# A helical minibinder against methyltransferase H

The target is ribosomal RNA large subunit methyltransferase H from Mesoplasma florum.

Target sequence: MNIKIVCFGKLDKKFFIDSFNEYANRISKYANLQVIELKEEYQKEDVVNKNINSDLLIDKLKAFSDHEIICMDVSSKNYSTEEFMSIIENNKNLKQAKIVFVIGPSDGFSDKFLQQNYKKVSFGNITLPHQLFRIILAEQIYRAFKIMNNEKYHK

The binder is a helical miniprotein of 91 residues.

Starting binder sequence: MEEAQRLLFEIADAVEEGRPLEEIRRLVRRLRELMKPELDPDDDYIEEAFERALRARTLREMERLFAKVMVLVLSKLMRNQNEEERRRRQQ

Predicted starting complex, target first:
Amino acid sequence: MNIKIVCFGKLDKKFFIDSFNEYANRISKYANLQVIELKEEYQKEDVVNKNINSDLLIDKLKAFSDHEIICMDVSSKNYSTEEFMSIIENNKNLKQAKIVFVIGPSDGFSDKFLQQNYKKVSFGNITLPHQLFRIILAEQIYRAFKIMNNEKYHK
Amino acid sequence: MEEAQRLLFEIADAVEEGRPLEEIRRLVRRLRELMKPELDPDDDYIEEAFERALRARTLREMERLFAKVMVLVLSKLMRNQNEEERRRRQQ
Repeated sequence: MNIKIVCFGKLDKKFFIDSFNEYANRISKYANLQVIELKEEYQKEDVVNKNINSDLLIDKLKAFSDHEIICMDVSSKNYSTEEFMSIIENNKNLKQAKIVFVIGPSDGFSDKFLQQNYKKVSFGNITLPHQLFRIILAEQIYRAFKIMNNEKYHK
Repeated sequence: MEEAQRLLFEIADAVEEGRPLEEIRRLVRRLRELMKPELDPDDDYIEEAFERALRARTLREMERLFAKVMVLVLSKLMRNQNEEERRRRQQ
């Protein structure tokens, strides 16, 4: 199974890098995980940054037309752990075993991006720094695989 | 929930800044206490992560062990909040 995380920027603290790599290594037993880091525009007005960064996403996602694309969006439907696991399980068993998870830029998605109508998932209404959210997404992916395999969640 | 989340980030900042290990240990102990009502019997692995972090003898060891605690605690708090929100909608 192939899973990609498309996101903006690098993890800029050793603490975050080590945390992400822990879960990336655990996921490697179940799936091929690739992280694709886009360069985020920060230095302009918020609306201009949003449009530039969202256009980068739209262009990048064209390369993944054979993938199921899931956008992480705090304002969308909340998925339980089991519902999130079902997205992954259904893709593996009934689709192409290829998923892209998208973490948006700091300023959020443009109207043009939202009009692409990608499927959206939320884990709840907690707003997190996007670097930390990347780590939480990896933990949730790992948790989903543990449930799919009827395995206890252990260190 | 909100208090535990604030404390979690305070501990992360304290570790990054290199504050005294005993100060960080006290904060981690307080976080563990705040998390007790949030944990289920199936969450023994979170208690184990706390115990390992509390046994850290150096700031470097605390940094490594608390990174695991941070992710597990935040993930649990998110899942608990989501379950609470779903329960309210069914009422």

The target's site combines helical residues, including nonpolar Phe15, Leu132 and Ile136 and polar Glu139, Gln140 and Arg143, with loops carrying Asn78, Phe123, Ile126 and Tyr153. The binder meets it mainly through its fourth helix, flanked by the first and third.

All structures and outcomes here are computed predictions, with no affinity measurements behind them. Each step changes the binder and compares the result with the incumbent, the best design so far.

## Step 1: Val71Leu

Val71, in the binder's fourth helix, packs against the target's Tyr23, Ile135 and Glu139. Per the model, leucine here severely impairs recognition, and valine stays. No reliable binding arrangement emerges, which suggests that this space cannot take a longer, differently branched side chain.

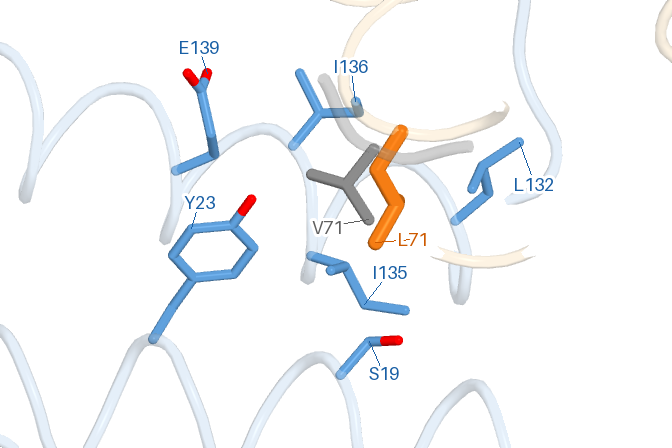
Val71Leu near the target's Tyr23, Ile135 and Glu139, with the old side chain gray, the new one orange and target residues blue. These views use one predicted model apiece and draw its polar contacts as dashes; only those that persist from model to model count as bonds in the text.

## Step 2: Leu72Phe and Arg79His

Further along that helix, Leu72 touches the target's Tyr153, and Arg79 lies against the like-charged Arg143. I'd call this pair a loser for predicted binding, and it is dropped. Phe72 meets the target's Lys155 instead, His79 finds no steady partner, and the binder's Tyr45 loses Arg143 and Tyr153. That disruption may outweigh any relief of charge repulsion, though neither change is isolated.

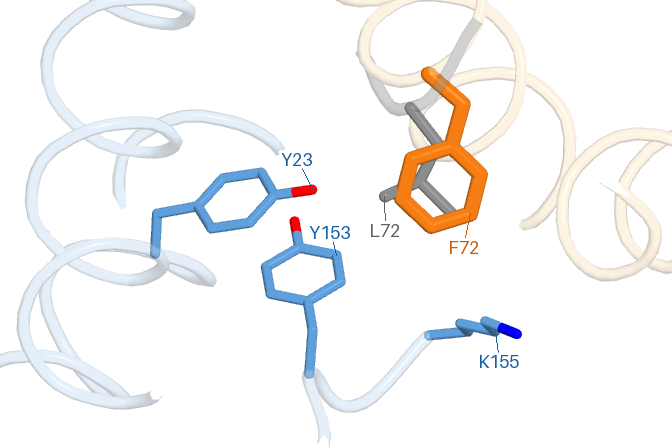
Leu72Phe with the target's Tyr23, Tyr153 and Lys155.

## Step 3: Tyr45Trp

Consider Tyr45, in the third helix, which hydrogen-bonds to the target's Arg143 and packs on Tyr153. Tryptophan hurts predicted binding and is rejected. It touches the target's His154 in place of both partners, and the binder's Leu72 also loses Tyr153. The larger ring, lacking tyrosine's hydroxyl, probably fits this corner less well.

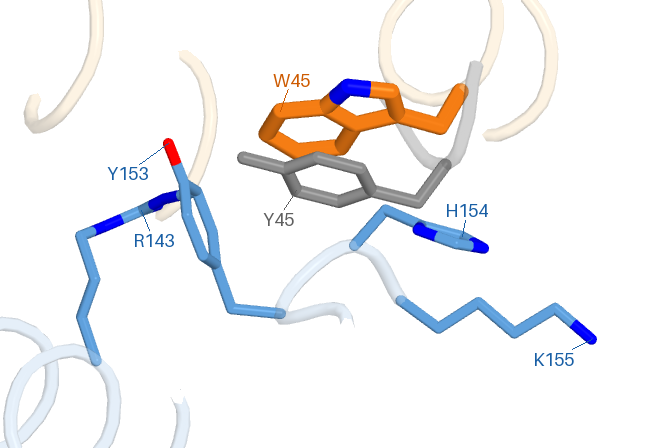
Tyr45Trp with the target's Arg143, Tyr153 and His154.

## Step 4: Met78Glu

Met78, in the fourth helix, rests on the target's Phe123, Ile126 and Ile136. The model indicates that glutamate greatly weakens recognition, so the incumbent stands. Glu78 still reaches Phe123 and Ile126 but loses Ile136. The likely cost is stripping water from a carboxylate among nonpolar neighbors that cannot compensate it.

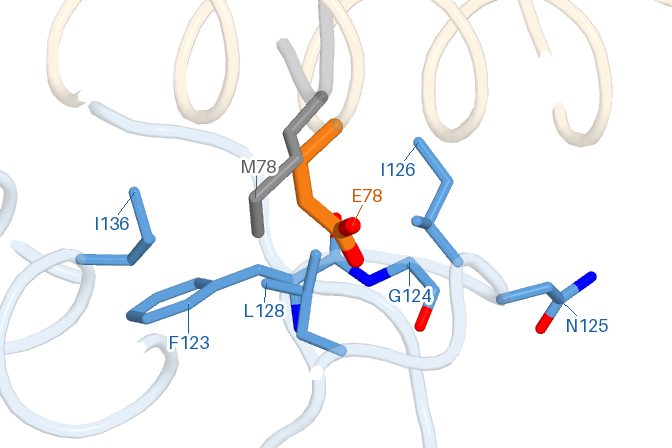
Met78Glu with the target's Phe123, Ile126 and Ile136.

## Step 5: Met78Leu

The same methionine, packed on the target's Phe123, Ile126 and Ile136, now becomes leucine. I'd call this neutral for predicted binding, and methionine is retained. Leu78 keeps Phe123 and Ile126 and trades Ile136 for Gly124. Since leucine and glutamate both lose Ile136, charge is the likelier explanation for glutamate's penalty.

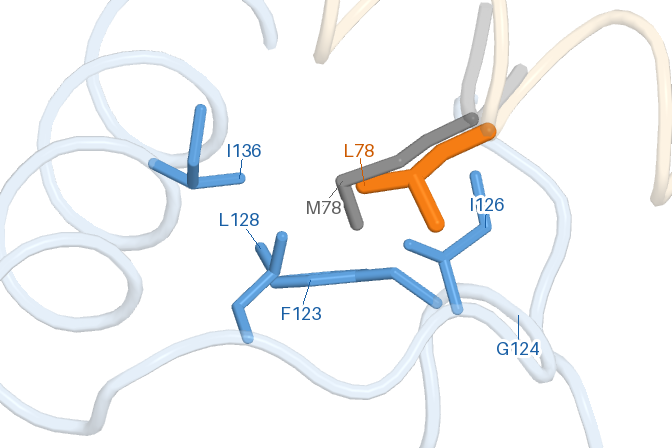
Met78Leu with the target's Phe123, Gly124, Ile126 and Ile136.

## Step 6: Leu72Tyr

Return to Leu72 and its contact with the target's Tyr153. Tyrosine hurts predicted binding badly and is discarded. The model cannot place this binder with confidence. Together with the phenylalanine variant, this suggests that an aromatic ring is too bulky here.

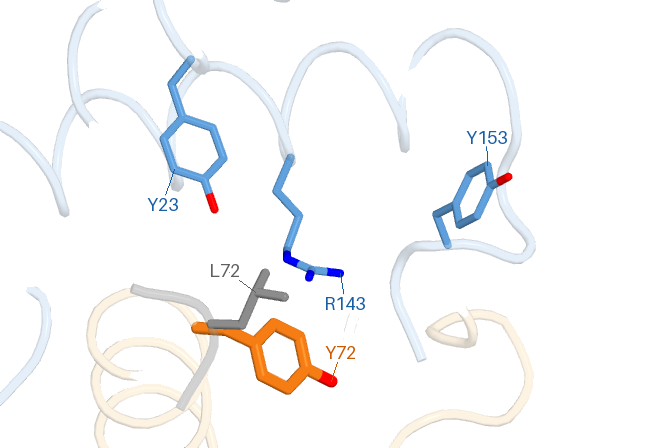
Leu72Tyr with the target's Tyr23, Arg143 and Tyr153.

## Step 7: Glu63Tyr and Glu85Arg

Toward opposite ends of the fourth helix, Glu63 touches the target's Phe15 and Glu85 hydrogen-bonds to Asn78. Per the model, the pair strongly impairs recognition, and both glutamates stay. Yet Tyr63 hydrogen-bonds to the target's Asp18 and the backbone of Lys14 and Phe15, while Arg85 bonds to Asn78 and reaches Asn125. These added contacts do not explain the decline.

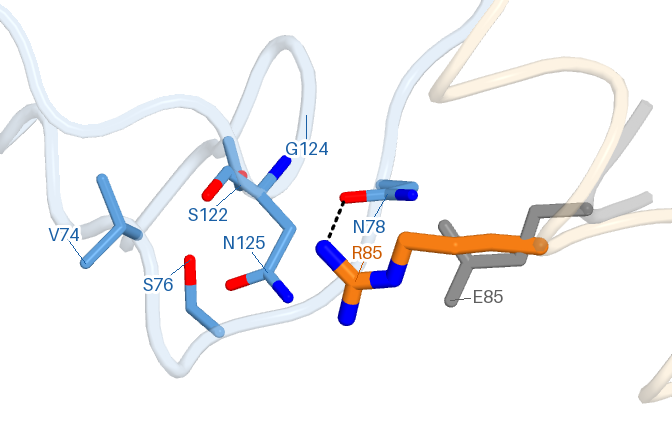
Glu85Arg with the target's Asn78, Gly124 and Asn125.

## Step 8: Gln5Leu and Asn82Gln

Gln5, in the first helix, grazes the target's loop from Ile126 to Leu128. Asn82, in the fourth, hydrogen-bonds to the target's Asn78 and the backbone of Tyr79. I'd count the pair a loss for predicted binding, and it is not kept. Leu5 only brushes Ile126, while Gln82 gives up Asn78 and bonds to the backbones of Tyr79 and Phe123. Either change could be responsible.

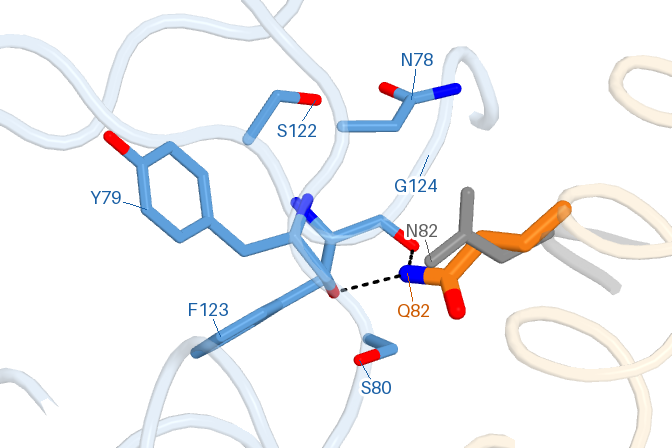
Asn82Gln with the target's Asn78, Tyr79 and Phe123.

## Step 9: Phe66Arg and Leu74His

Take two nonpolar residues of the fourth helix: Phe66 touches the target's Phe15, and Leu74 packs on Leu128, Leu132 and Ile136. Replacing both hurts predicted binding severely, so the incumbent remains. No trustworthy complex is obtained. Polar side chains probably suit these oily surfaces poorly, although the blame cannot be divided.

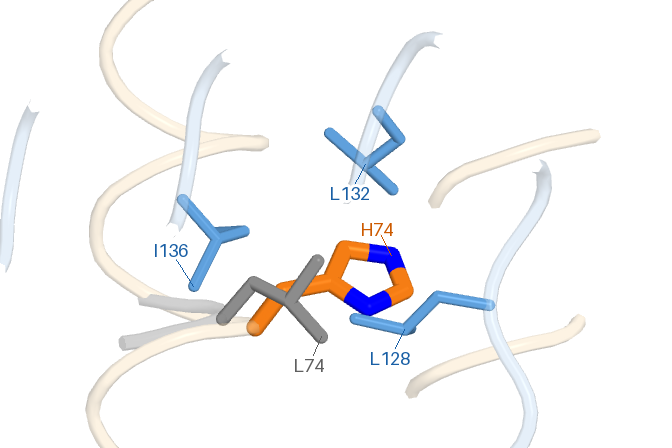
Leu74His with the target's Leu128, Leu132 and Ile136.

## Step 10: Ala67Met and Arg86Val

In the fourth helix, Ala67 touches the target's Phe15, and Arg86 forms a salt bridge with the target's Glu83. Per the model, the pair probably enhances recognition, and it becomes the incumbent. Met67 reaches both Phe15 and Phe16, while Val86 only skims Ser80 and Glu83. A flexible nonpolar chain covering aromatic rings is a plausible source of the gain, but neither change is tested alone.

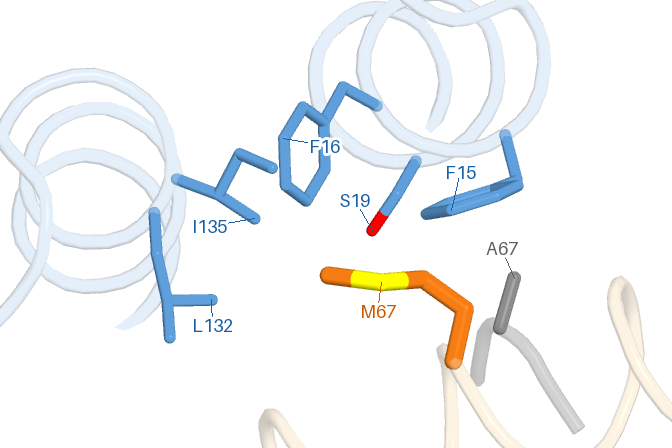
Ala67Met with the target's Phe15, Phe16 and Ser19.

## Step 11: Ala12Leu

Ala12, in the first helix, has no steady contact with the target. I'd call leucine here a winner for predicted binding, and it joins the incumbent. Leu12 reaches the target's Phe15, as does the binder's Glu16 now. The longer side chain probably closes a gap and shields more of the ring from water.

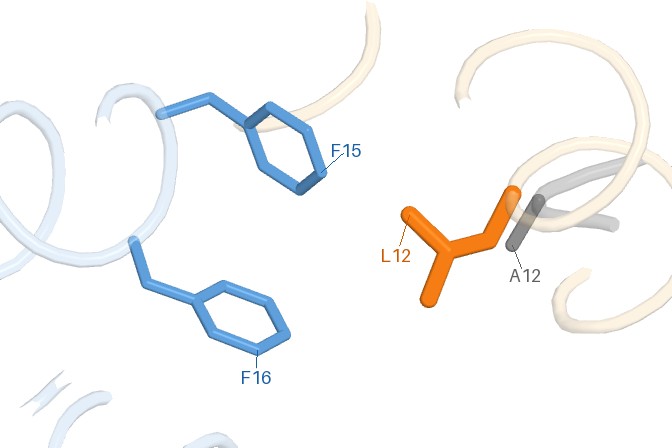
Ala12Leu with the target's Phe15 and Phe16.

## Step 12: Ser75Arg

Consider Ser75, midway along the fourth helix, which hydrogen-bonds to the target's Glu139 and Gln140. Arginine hurts predicted binding greatly and is rejected. It forms a salt bridge with Glu139 but lies close to the positive Arg143, and the binder's Tyr45 loses Arg143 and Tyr153. Crowding and repulsion probably outweigh the new ion pair.

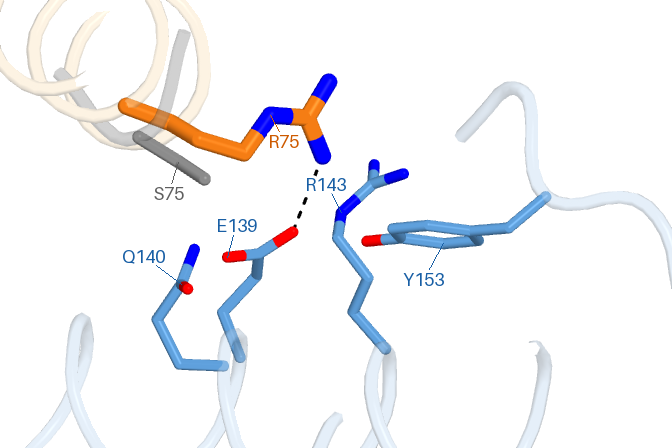
Ser75Arg with the target's Glu139, Gln140 and Arg143.

## Step 13: Glu63Met

Glu63 lies against the target's Phe15. Per the model, methionine probably leaves recognition intact, and the incumbent is unchanged. Met63 touches the same ring, so this peripheral contact appears not to depend on charge.

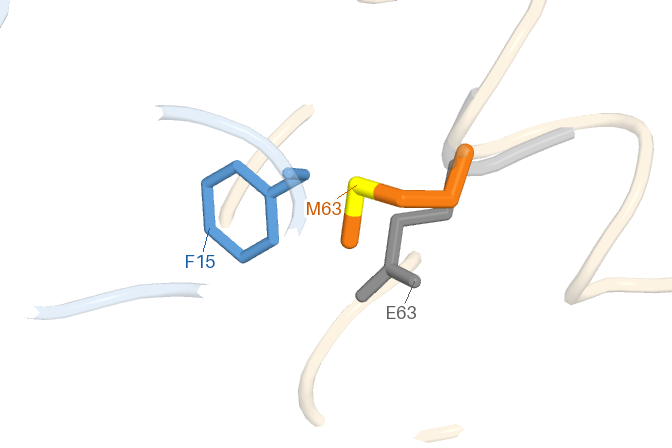
Glu63Met with the target's Phe15.

## Step 14: Glu63Met and Asn82Gln

Glu63 again starts against the target's Phe15. Asn82 by now packs on the target's Asn78, Tyr79 and Phe123, hydrogen-bonding to the first and to the backbone of the other two. I'd call this pair neutral for predicted binding, and it is not adopted. Met63 barely reaches Phe15, and Gln82 rests on Asn78, Tyr79 and Ser80 without hydrogen bonds. Asparagine's bonds may therefore contribute little overall.

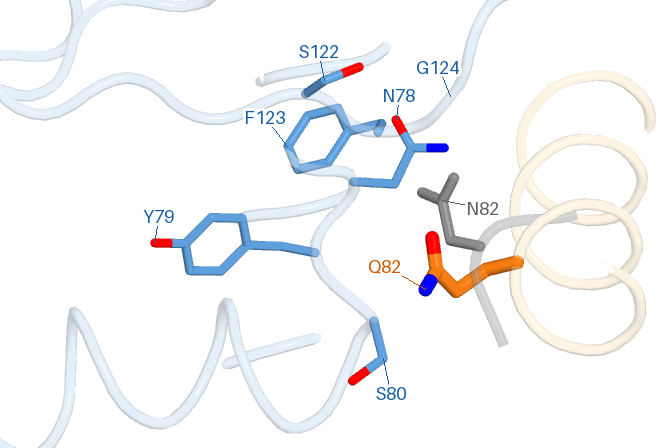
Asn82Gln with the target's Asn78, Tyr79, Ser80 and Phe123.

## Step 15: Asn82Val

Now take Asn82 alone, with its hydrogen bonds to the target's Asn78, Tyr79 and Phe123. Valine helps predicted binding and enters the incumbent. It simply packs on the target's Asn78 and Ser80. The contacts alone do not explain the gain; possibly a compact nonpolar group settles against this loop without the cost of dehydrating an amide.

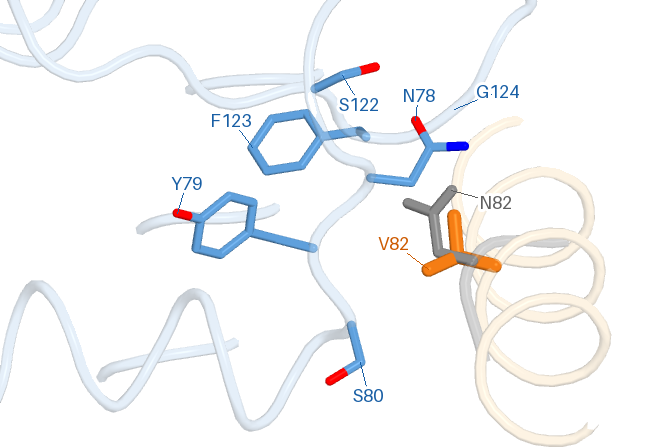
Asn82Val with the target's Asn78, Tyr79 and Ser80.

## Step 16: Ser75Arg and Val86Arg

Ser75 still bonds to the target's Glu139 and Gln140, while Val86 has no steady partner. Per the model, two arginines sharply impair recognition, and the pair is dropped. Arg86 restores the salt bridge to the target's Glu83 and bonds to the Asn78 backbone. Arg75 again pairs with Glu139 beside Arg143, and is the likelier culprit given step 12.

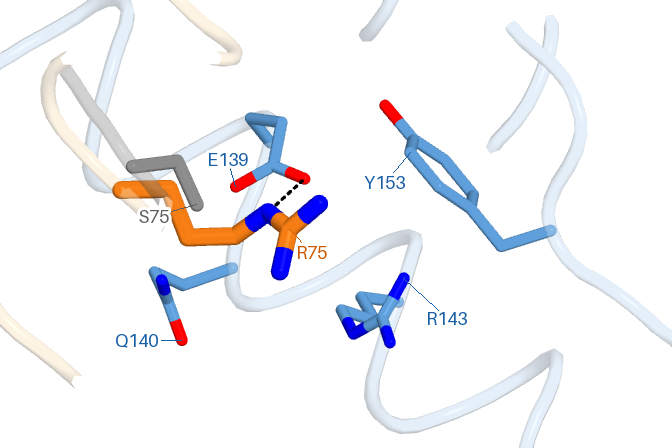
Ser75Arg with the target's Glu139, Gln140, Arg143 and Tyr153.

## Step 17: Ser75Arg

Ser75, bonded to the target's Glu139 and Gln140, is now changed alone in the current incumbent. I'd call arginine a heavy loser for predicted binding, and serine stays. Arg75 bonds to the target's Thr81 and Gln140 and pairs with Glu139, but still crowds Arg143, while the binder's Val71 loses Ile135. This change suffices for a large penalty, probably through bulk and charge.

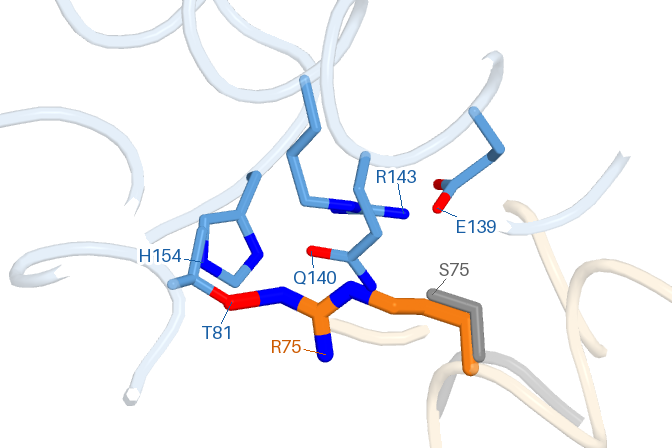
Ser75Arg with the target's Thr81, Glu139, Gln140 and Arg143.

## Step 18: Leu12Tyr

Return to Leu12, packed on the target's Phe15. Tyrosine makes little difference to predicted binding, so leucine is retained. Tyr12 reaches both Phe15 and Phe16, but the binder's Phe9 loses Pro129 and its Glu16 loses Phe15. Either large side chain apparently covers the aromatic patch adequately.

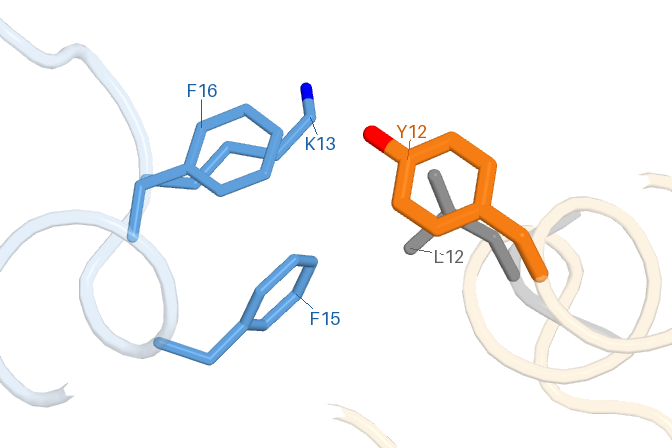
Leu12Tyr with the target's Lys13, Phe15 and Phe16.

## The resulting design

The best design is the incumbent from step 15, carrying Ala12Leu, Ala67Met, Asn82Val and Arg86Val. Its predicted binding is far better than that of the starting design, and its interface is modelled with confidence.

Final binder sequence: MEEAQRLLFEILDAVEEGRPLEEIRRLVRRLRELMKPELDPDDDYIEEAFERALRARTLREMERLFMKVMVLVLSKLMRNQVEEEVRRRQQ

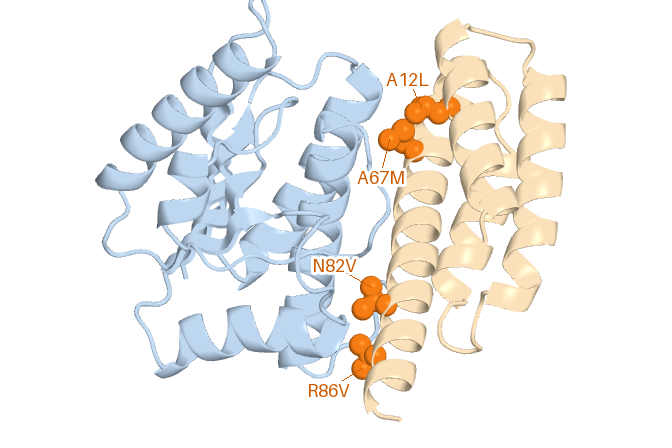
The whole final complex, with the target pale blue, the binder pale orange and the side chains that differ from the start as orange spheres.

## What the target wants from a binder

The predictions favor a nonpolar face on the binder's fourth helix. Val71 fits against the target's Tyr23, Ile135 and Ile136, Leu74 covers Leu128 and Leu132, and methionine or leucine at binder position 78 meets Phe123 and Ile126. Between them, small, polar Ser75 bonds to the target's Glu139 and Gln140. The binder's Tyr45 and Leu72 hold the target's Tyr153, with Tyr45 also bonding to Arg143.

The predicted gains lie around this center. The target's Phe15 and Phe16 favor coverage by leucine or tyrosine at binder position 12, and probably by methionine at 67, which arrives together with Val86. Beside the target's Asn78 loop, valine is preferred to asparagine at binder position 82.

The predictions argue against leucine at binder position 71, aromatic rings at 72, tryptophan at 45, arginine at 75, glutamate at 78, and polar replacements at 66 and 74 together. Added hydrogen bonds and salt bridges do not reliably improve a design here; well-fitted nonpolar contact that leaves the center undisturbed fares best.